# Designing a minibinder for UDP-N-acetylmuramate--L-alanine ligase

The target is UDP-N-acetylmuramate--L-alanine ligase from Enterobacterales.

Target sequence: MNTQQLAKLRSVVPEMRRVRHIHFVGIGGAGMGGIAEVLANEGYQISGSDLAPNPVTQHLSALGAIIYFNHRPENVTDASVVVVSSAISADNPELIAAREARIPVIRRQKCWRN

Starting binder sequence: MTKEEAKRFIKELKKNGNVALLLVVLMFEPLSPKEVAEIVTLEEAEELLKAHDKIVEVTKGYEDDDINFPEIRKELKEIIEIAKQ

This is the structural model for those sequences.
Amino acid sequence: MNTQQLAKLRSVVPEMRRVRHIHFVGIGGAGMGGIAEVLANEGYQISGSDLAPNPVTQHLSALGAIIYFNHRPENVTDASVVVVSSAISADNPELIAAREARIPVIRRQKCWRN
Amino acid sequence: MTKEEAKRFIKELKKNGNVALLLVVLMFEPLSPKEVAEIVTLEEAEELLKAHDKIVEVTKGYEDDDINFPEIRKELKEIIEIAKQ
């Protein structure tokens, strides 16, 4: 399925005027990638950032996700919500930009080791 | 986000029928099963469990130091039991 087909599906879903675009900071982890894949299949527009490509980012890109291999403020511009891996520092420019734009930030809390 | 912000965000997500994203908030924010059961219905809690199991299947039950899928599943079952009351 190409990017045009995904965009068309999103445009016919009645929920498109609500949360439409989910951006992941640190998208290349197995857990984050699995979450992103499920959400992409639910019709959300998915974008994410990481420092380097890996099999997870390649798979997500094939599903139509937009992947950035940097951390820049403009990466979050169109996001309705930002999900952040615990590996990402608090001074990451994407997190700062999201807070300045008042985009909800779901930051990874602590591990579920209990 | 804070617990109060997370609760408000969950209520907004419920209005929009977005169960999969609701699950993501529950995975990452510090809400107890009781707190969640106060804001979701039984039907919504059952859908959350289905969404969780789909994520587990996509990841192949993959180890992830940061996401404990068995613990999340246990909490989702607890939420369902509370919601039945």
């Amino acid at each position: 399925m190409n990017t045009q087909q995904l965009a068309k599906l999103r445009s016919v879903v009645p929920e498109m005027r609500r949360v439409r675009h989910i951006h992941f900071v640190g998208i290349g982890g197995a857990g984050m990638g699995g979450i992103a894949e499920v959400l992409a299949n639910e019709g959300y527009q998915i974008s994410g950032s990481d420092l380097a490509p890996n099999p997870v980012t390649q798979h997500l890109s094939a599903l139509g996700a937009i992947i950035y291999f940097n951390h820049r403020p403009e990466n979050v511009t169109d996001a309705s919500v930002v999900v952040v891996s615990s590996a990402i520092s608090a001074d990451n420019p994407e997190l700062i930009a999201a807070r300045e734009a008042r985009i909800p930030v779901i930051r990874r809390q602590k591990c579920w080791r209990n | 986000m804070t617990k109060e912000e997370a609760k408000r965000f969950i209520k907004e997500l419920k209005k929009n029928g977005n169960v999969a994203l609701l699950l993501v908030v529950l995975m990452f924010e510090p809400l107890s099963p009781k707190e969640v059961a106060e804001i979701v219905t039984l039907e919504e809690a059952e859908e959350l469990l289905k969404a969780h199991d789909k994520i587990v299947e996509v990841t192949k039950g993959y180890e992830d130091d940061d996401i404990n899928f068995p613990e999340i599943r246990k909490e989702l079952k607890e939420i369902i039991e509370i919601a039945k009351q």

All structures and binding outcomes here are computed predictions, and none has been measured at the bench.

## Helix 4 and the end of helix 2

The first candidate carries V58N in binder helix 4, where the valine rests against G34, E37 and V38 of a target helix. Predicted affinity is essentially unchanged, and the starting design remains the parent sequence. The asparagine only grazes those three residues, which suggests that the valine's packing contributes little.

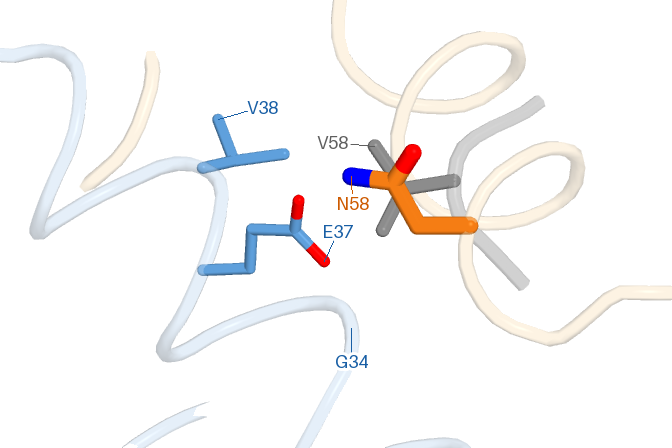
Binder mutation V58N, with the old side chain in gray, the new one in orange, and target G34, E37 and V38 in blue. Only one of the repeated predictions is pictured each time, with dashes for its possible hydrogen bonds; the discussion ignores those that don't recur across predictions.

The next candidate combines K54E, Y62S, E71D and E75Q. Binder K54, in helix 4, lies against target V38 and forms a salt bridge with target E42; loop residue Y62 touches target A30; and E71 and E75, in helix 5, meet target W112. Computed binding stays about level, so none is kept. E54 retains the V38 contact but puts a negative charge near E42, S62 hardly reaches A30, and helix 5 lets go of W112. Apparently the design can do without both the salt bridge and this tryptophan packing.

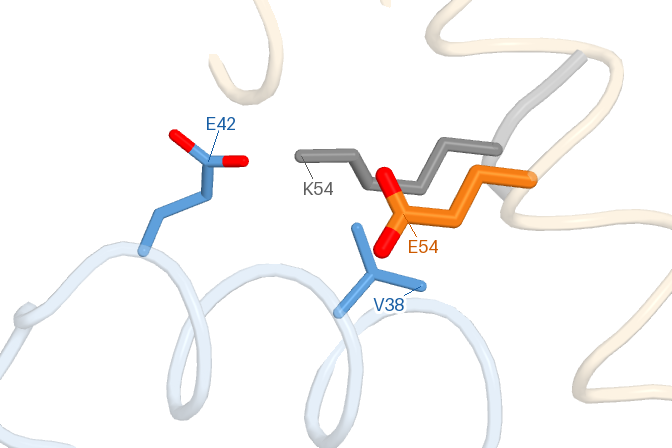
Binder mutation K54E beside target V38 and E42.

F28L changes a helix 2 residue whose ring sits among target M32, V83, I106 and R108, and whose backbone hydrogen-bonds to that of target Q109. The candidate is about as good a predicted binder as the parent sequence, which stays. Leucine keeps only the I106 contact, while binder D66 picks up target M32. A smaller hydrophobic side chain may be enough for this largely nonpolar patch.

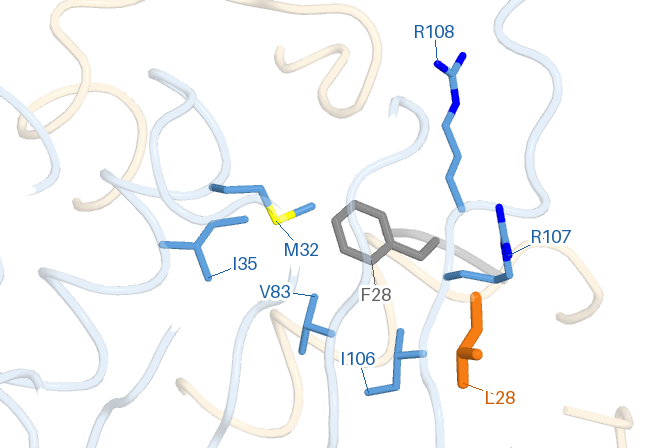
Binder mutation F28L among target M32, I35, V83, I106, R107 and R108.

Back in helix 4, V58A trims the valine facing target G34, E37 and V38 to a methyl group. Predicted affinity increases, and this candidate becomes the parent sequence. Alanine still touches G34 and E37, although it loses V38, as binder K54 largely does too. Glycine leaves the target helix's backbone exposed, so a short, helix-favoring residue plausibly fits there better than a branched valine or a polar asparagine.

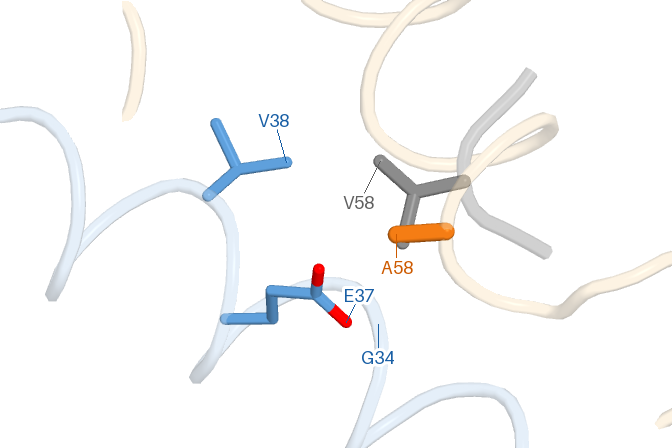
Binder mutation V58A opposite target G34, E37 and V38.

## The binder's loops and the target's strands

Four loop mutations come together in E29V, E63S, D64I and N68W. In the parent sequence, E29 hydrogen-bonds to target Q109, E63 brushes target A30, D64 touches target G31 and bonds to its backbone, and N68 leans on target W112. The modelled interface deteriorates severely, and the set is discarded. The binder can no longer be placed reliably, so there are no new contacts to interpret. Isoleucine cannot make the side-chain hydrogen bond of D64, but any of the four mutations could be responsible.

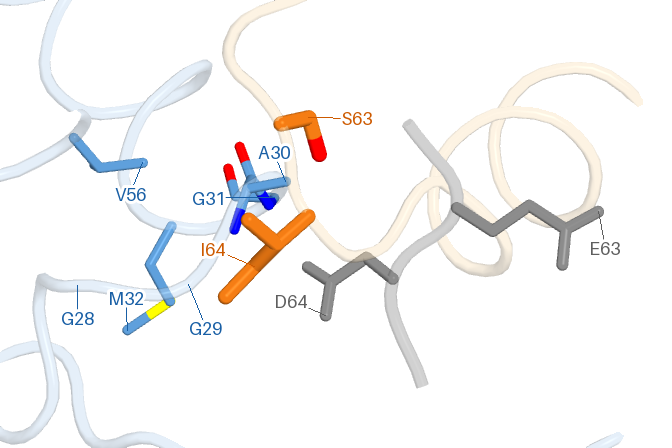
Binder mutations D64I and E63S laid onto the parent sequence's pose, near target G28, G29, A30, G31, M32 and V56.

M1W replaces the binder's first residue, whose backbone hydrogen-bonds to target Q109. Computed binding goes down, and methionine stays. The tryptophan lies against target I106, on a strand, and the hydrogen bond is gone. The added nonpolar contact may not repay the cost of repositioning the terminus.

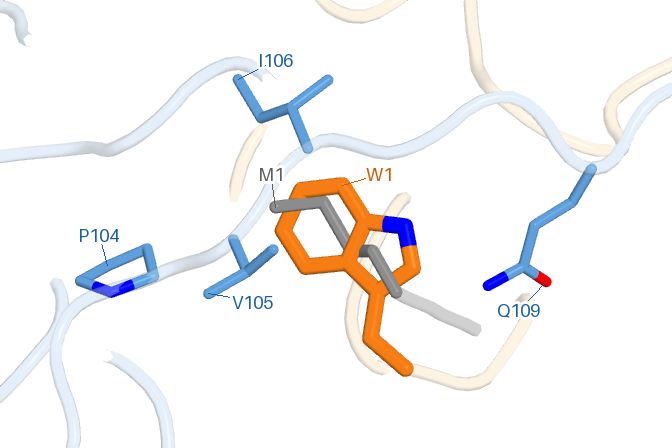
Binder mutation M1W near target P104, V105, I106 and Q109.

F28R puts a charged side chain in place of the helix 2 ring, which in this parent sequence contacts target M32, I35, V83, I106, R107 and R108. The result is a much poorer predicted binder and is dropped. Arginine finds no stable partner, and binder A58 also loses target E37. Since leucine is tolerated here, the likely problem is the cost of burying a charge in a hydrophobic patch bordered by target arginines.

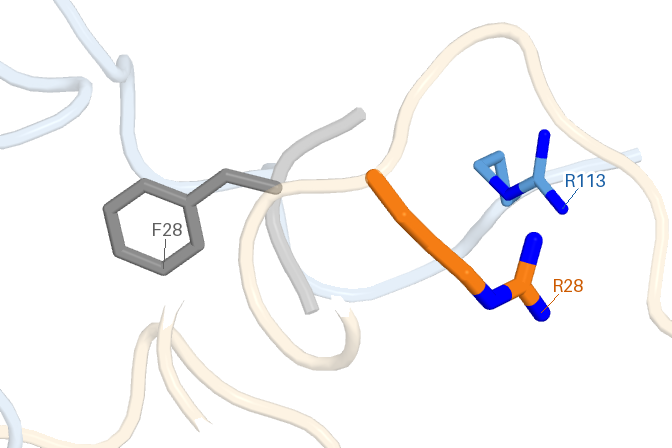
Binder mutation F28R, with the old binder laid onto the new pose and target R113 drawn.

In helix 1, F9Y adds a hydroxyl to a ring that touches target M16 and V81. Predicted affinity hardly moves, and the parent sequence is retained. Tyrosine keeps only M16, and its hydroxyl makes no hydrogen bond to the target, which may be why it brings no gain here.

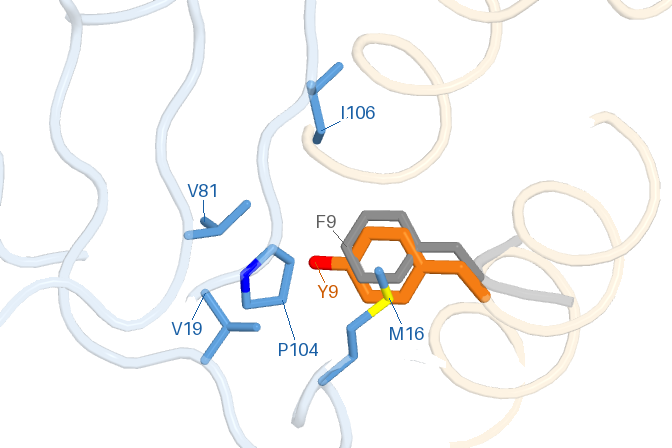
Binder mutation F9Y with target M16, V19, V81, P104 and I106.

## Around target A30 and Y44

K54A and Y62V alter two binder residues now in only glancing contact, with target V38 and A30 respectively. Computed binding goes down sharply, and neither is carried forward. A54 still grazes V38, and V62 actually sits more firmly on A30. Elsewhere, however, binder M27, A58 and F69 lose target I35, E37 and G31, respectively, suggesting that the binder sits differently along the target helix. Glutamate and serine are tolerated at 54 and 62 in the starting design, so simply losing the original side chains is an incomplete explanation.

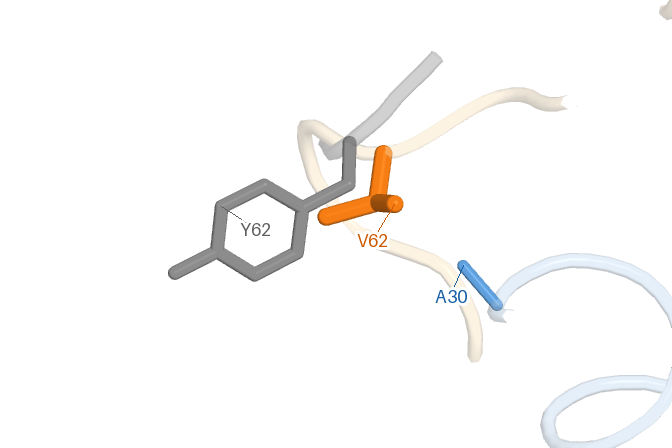
Binder mutation Y62V next to target A30.

Another candidate pairs F9L with N18D. Binder F9 touches target M16 and V81, while loop residue N18 both rests on and hydrogen-bonds to target Y44. The modelled interface is neither better nor worse, so the parent sequence stands. Leucine keeps M16, and aspartate preserves both interactions with Y44, probably because a carboxylate readily accepts a hydrogen bond from a tyrosine hydroxyl.

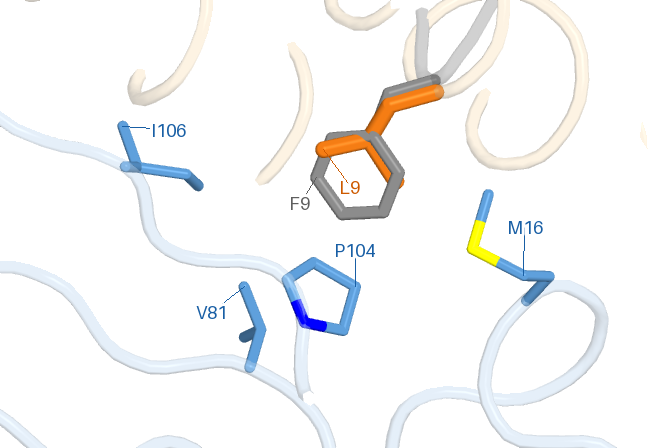
Binder mutation F9L with target M16, V81, P104 and I106.

D64N removes the charge from the binder loop residue that touches target G31 and bonds to its backbone. Predicted affinity is about the same, and aspartate stays. The asparagine merely brushes target A30, and binder D66 loses hydrogen bonds to target S85 and S86, while binder Y62 gains target P55 and V56. The loop seems to exchange one set of contacts for another of similar worth.

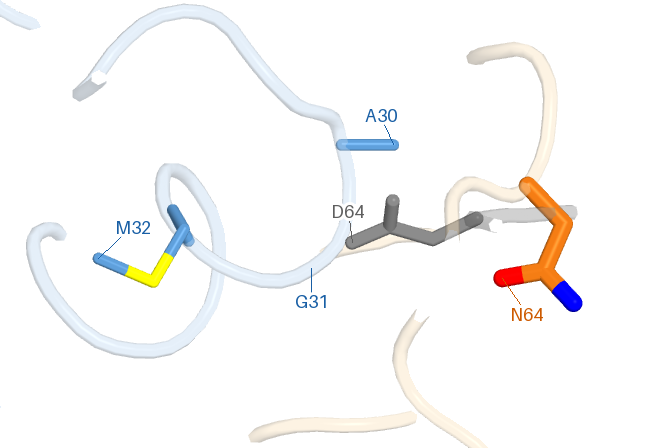
Binder mutation D64N beside target A30, G31 and M32.

F9Y and N18D now appear together, changing the ring that meets target M16 and V81 and the asparagine bonded to target Y44. This candidate is a better predicted binder, and both mutations enter the parent sequence. Y9 lies against V81, D18 holds Y44 as before, and binder L21 gains a contact with V81. Neither F9Y alone nor N18D with F9L helps, so the benefit appears to depend on the combination, perhaps through closer packing on the target strand.

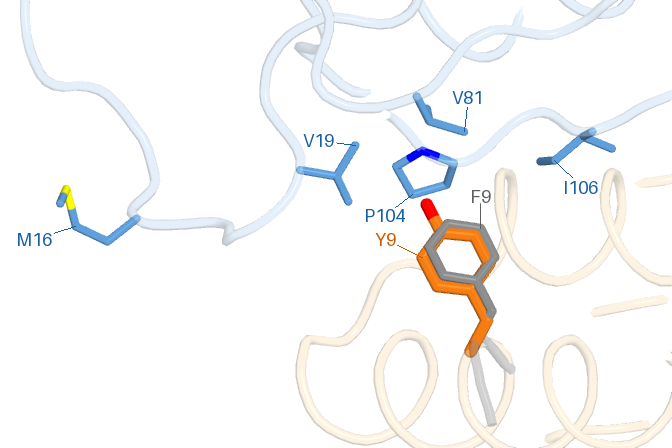
Binder mutation F9Y amid target M16, V19, V81, P104 and I106.

## The rim of the interface and helices 4 and 5

V19I, L26V, L31V and I67V each exchange one aliphatic side chain for another. In binder helix 2, V19 has no lasting target contact and L26 bonds through its backbone to target K110; in the loops, L31 skims target K110 and I67 rests on target G31. The modelled interface improves, and all four are carried forward. Of the new residues, only V67 holds a target contact, still with G31, but binder E29 now lies against target I106 and hydrogen-bonds to the backbone of target R107. Repacking within the binder may present E29 more favorably, though no single mutation can take the credit.

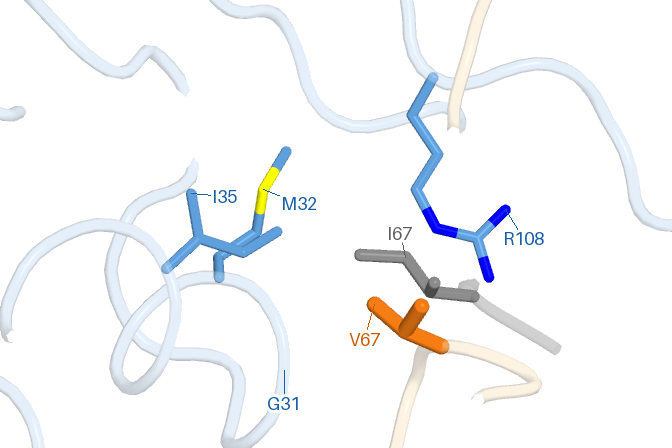
Binder mutation I67V with target G31, M32, I35 and R108.

K34E reverses a charge in binder helix 3, where the lysine makes no persistent contact with the target. Computed binding holds roughly steady, and the mutation is not adopted. The glutamate has no target partner either, and although a few contacts shift elsewhere, this position is probably too remote for its charge to matter.

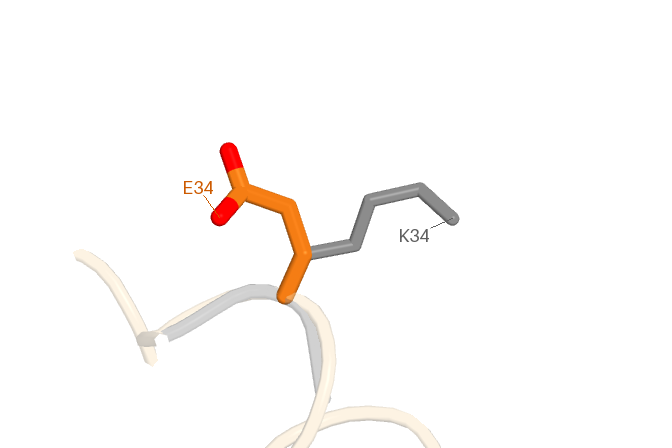
Binder mutation K34E, with no target residue close enough to draw.

T59S removes a methyl group from a helix 4 residue that sits against target A30. There is no clear change in predicted affinity, so threonine remains. Serine hydrogen-bonds to the A30 backbone, and binder D66 swaps its bond to target R108 for bonds to target S85 and S86. Such polar contacts compete with water and may only offset what is lost.

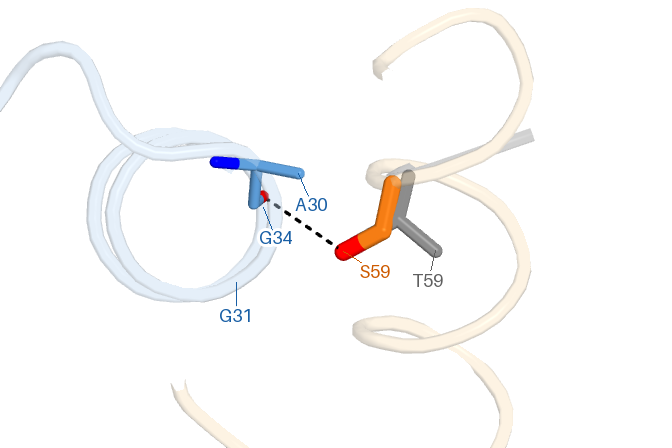
Binder mutation T59S near target A30, G31 and G34.

A58T, N68S, F69K and E75N span helix 4, helix 5 and the loop between them. Binder A58 fits against target G34 and E37, N68 grazes target R108 and R113, F69 covers target G31, and E75 forms a salt bridge with target R113. Predicted affinity decreases, and the parent sequence is kept. T58 retains only E37, S68 and K69 have no stable partners, and N75 just reaches target W112. Binder I55 also loses target G34, consistent with a branched residue at 58 holding the helices apart, although the other mutations may contribute.

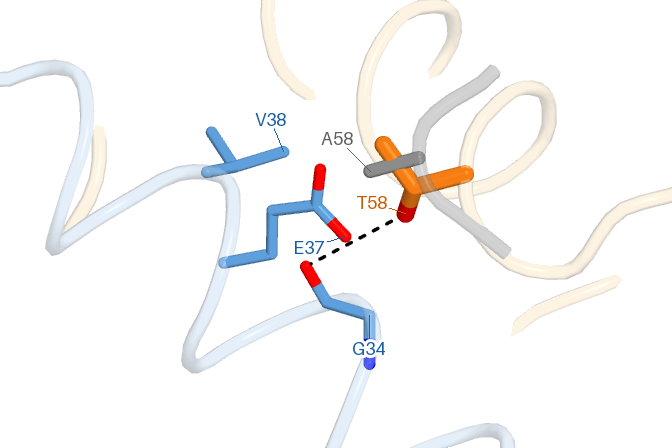
Binder mutation A58T opposite target G34, E37 and V38.

F69N, on its own, replaces the helix 5 ring lying over target G31. The candidate is a comparable predicted binder and does not displace the parent sequence. Asparagine makes only slight contact with target W112, while binder D66 gains a salt bridge with target R108 and the backbones of binder F28 and V31 bond to target K110. The ring seems dispensable, possibly because these contacts compensate.

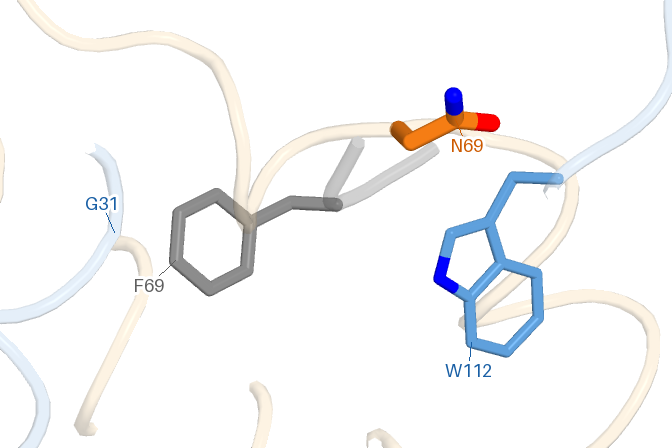
Binder mutation F69N with target G31 and W112.

## The interface as a whole

The best design carries F9Y, N18D, V19I, L26V, L31V, V58A and I67V. It is a far better predicted binder than the starting design, and its interface is modelled with confidence.

Final binder sequence: MTKEEAKRYIKELKKNGDIALLLVVVMFEPVSPKEVAEIVTLEEAEELLKAHDKIVEATKGYEDDDVNFPEIRKELKEIIEIAKQ

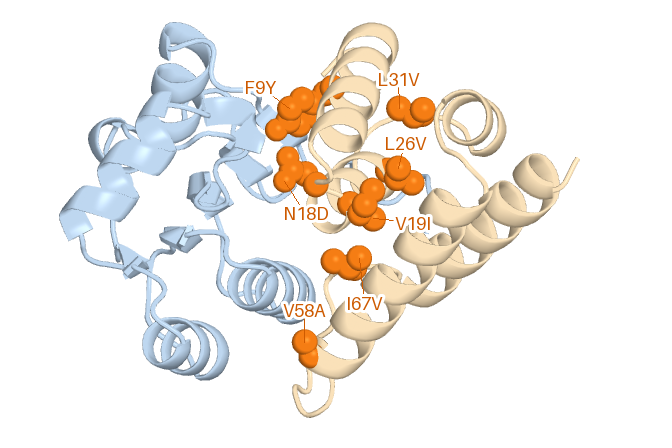
The final complex, with the target in pale blue, the binder in pale orange and the side chains that differ from the start as orange spheres.

The predictions favor a hydrophobic binder face, made of Y9, L21, V24, V25, M27 and F28, over target I22, M32, I35, V81, V83 and I106. Binder position 28 appears to need a nonpolar side chain, with either phenylalanine or leucine serving. At the edges of this patch, binder D18 hydrogen-bonds to target Y44 and is favored together with Y9, while binder E29 bonds to the backbone of target R107.

Along the target helix, the predictions favor alanine at binder position 58, opposite target G34 and E37, with nonpolar I55 beside it. Binder T59, Y62 and V67 cover target A30 and G31. The charge at binder position 34, the ring at 69 and additional hydrogen bonds at the rim seem to matter little.

The computed results argue against arginine at binder position 28 and tryptophan at position 1. They also disfavor K54A paired with Y62V, the four loop mutations that include D64I and N68W, and the set containing A58T and F69K, although the responsible residue in each group is unknown.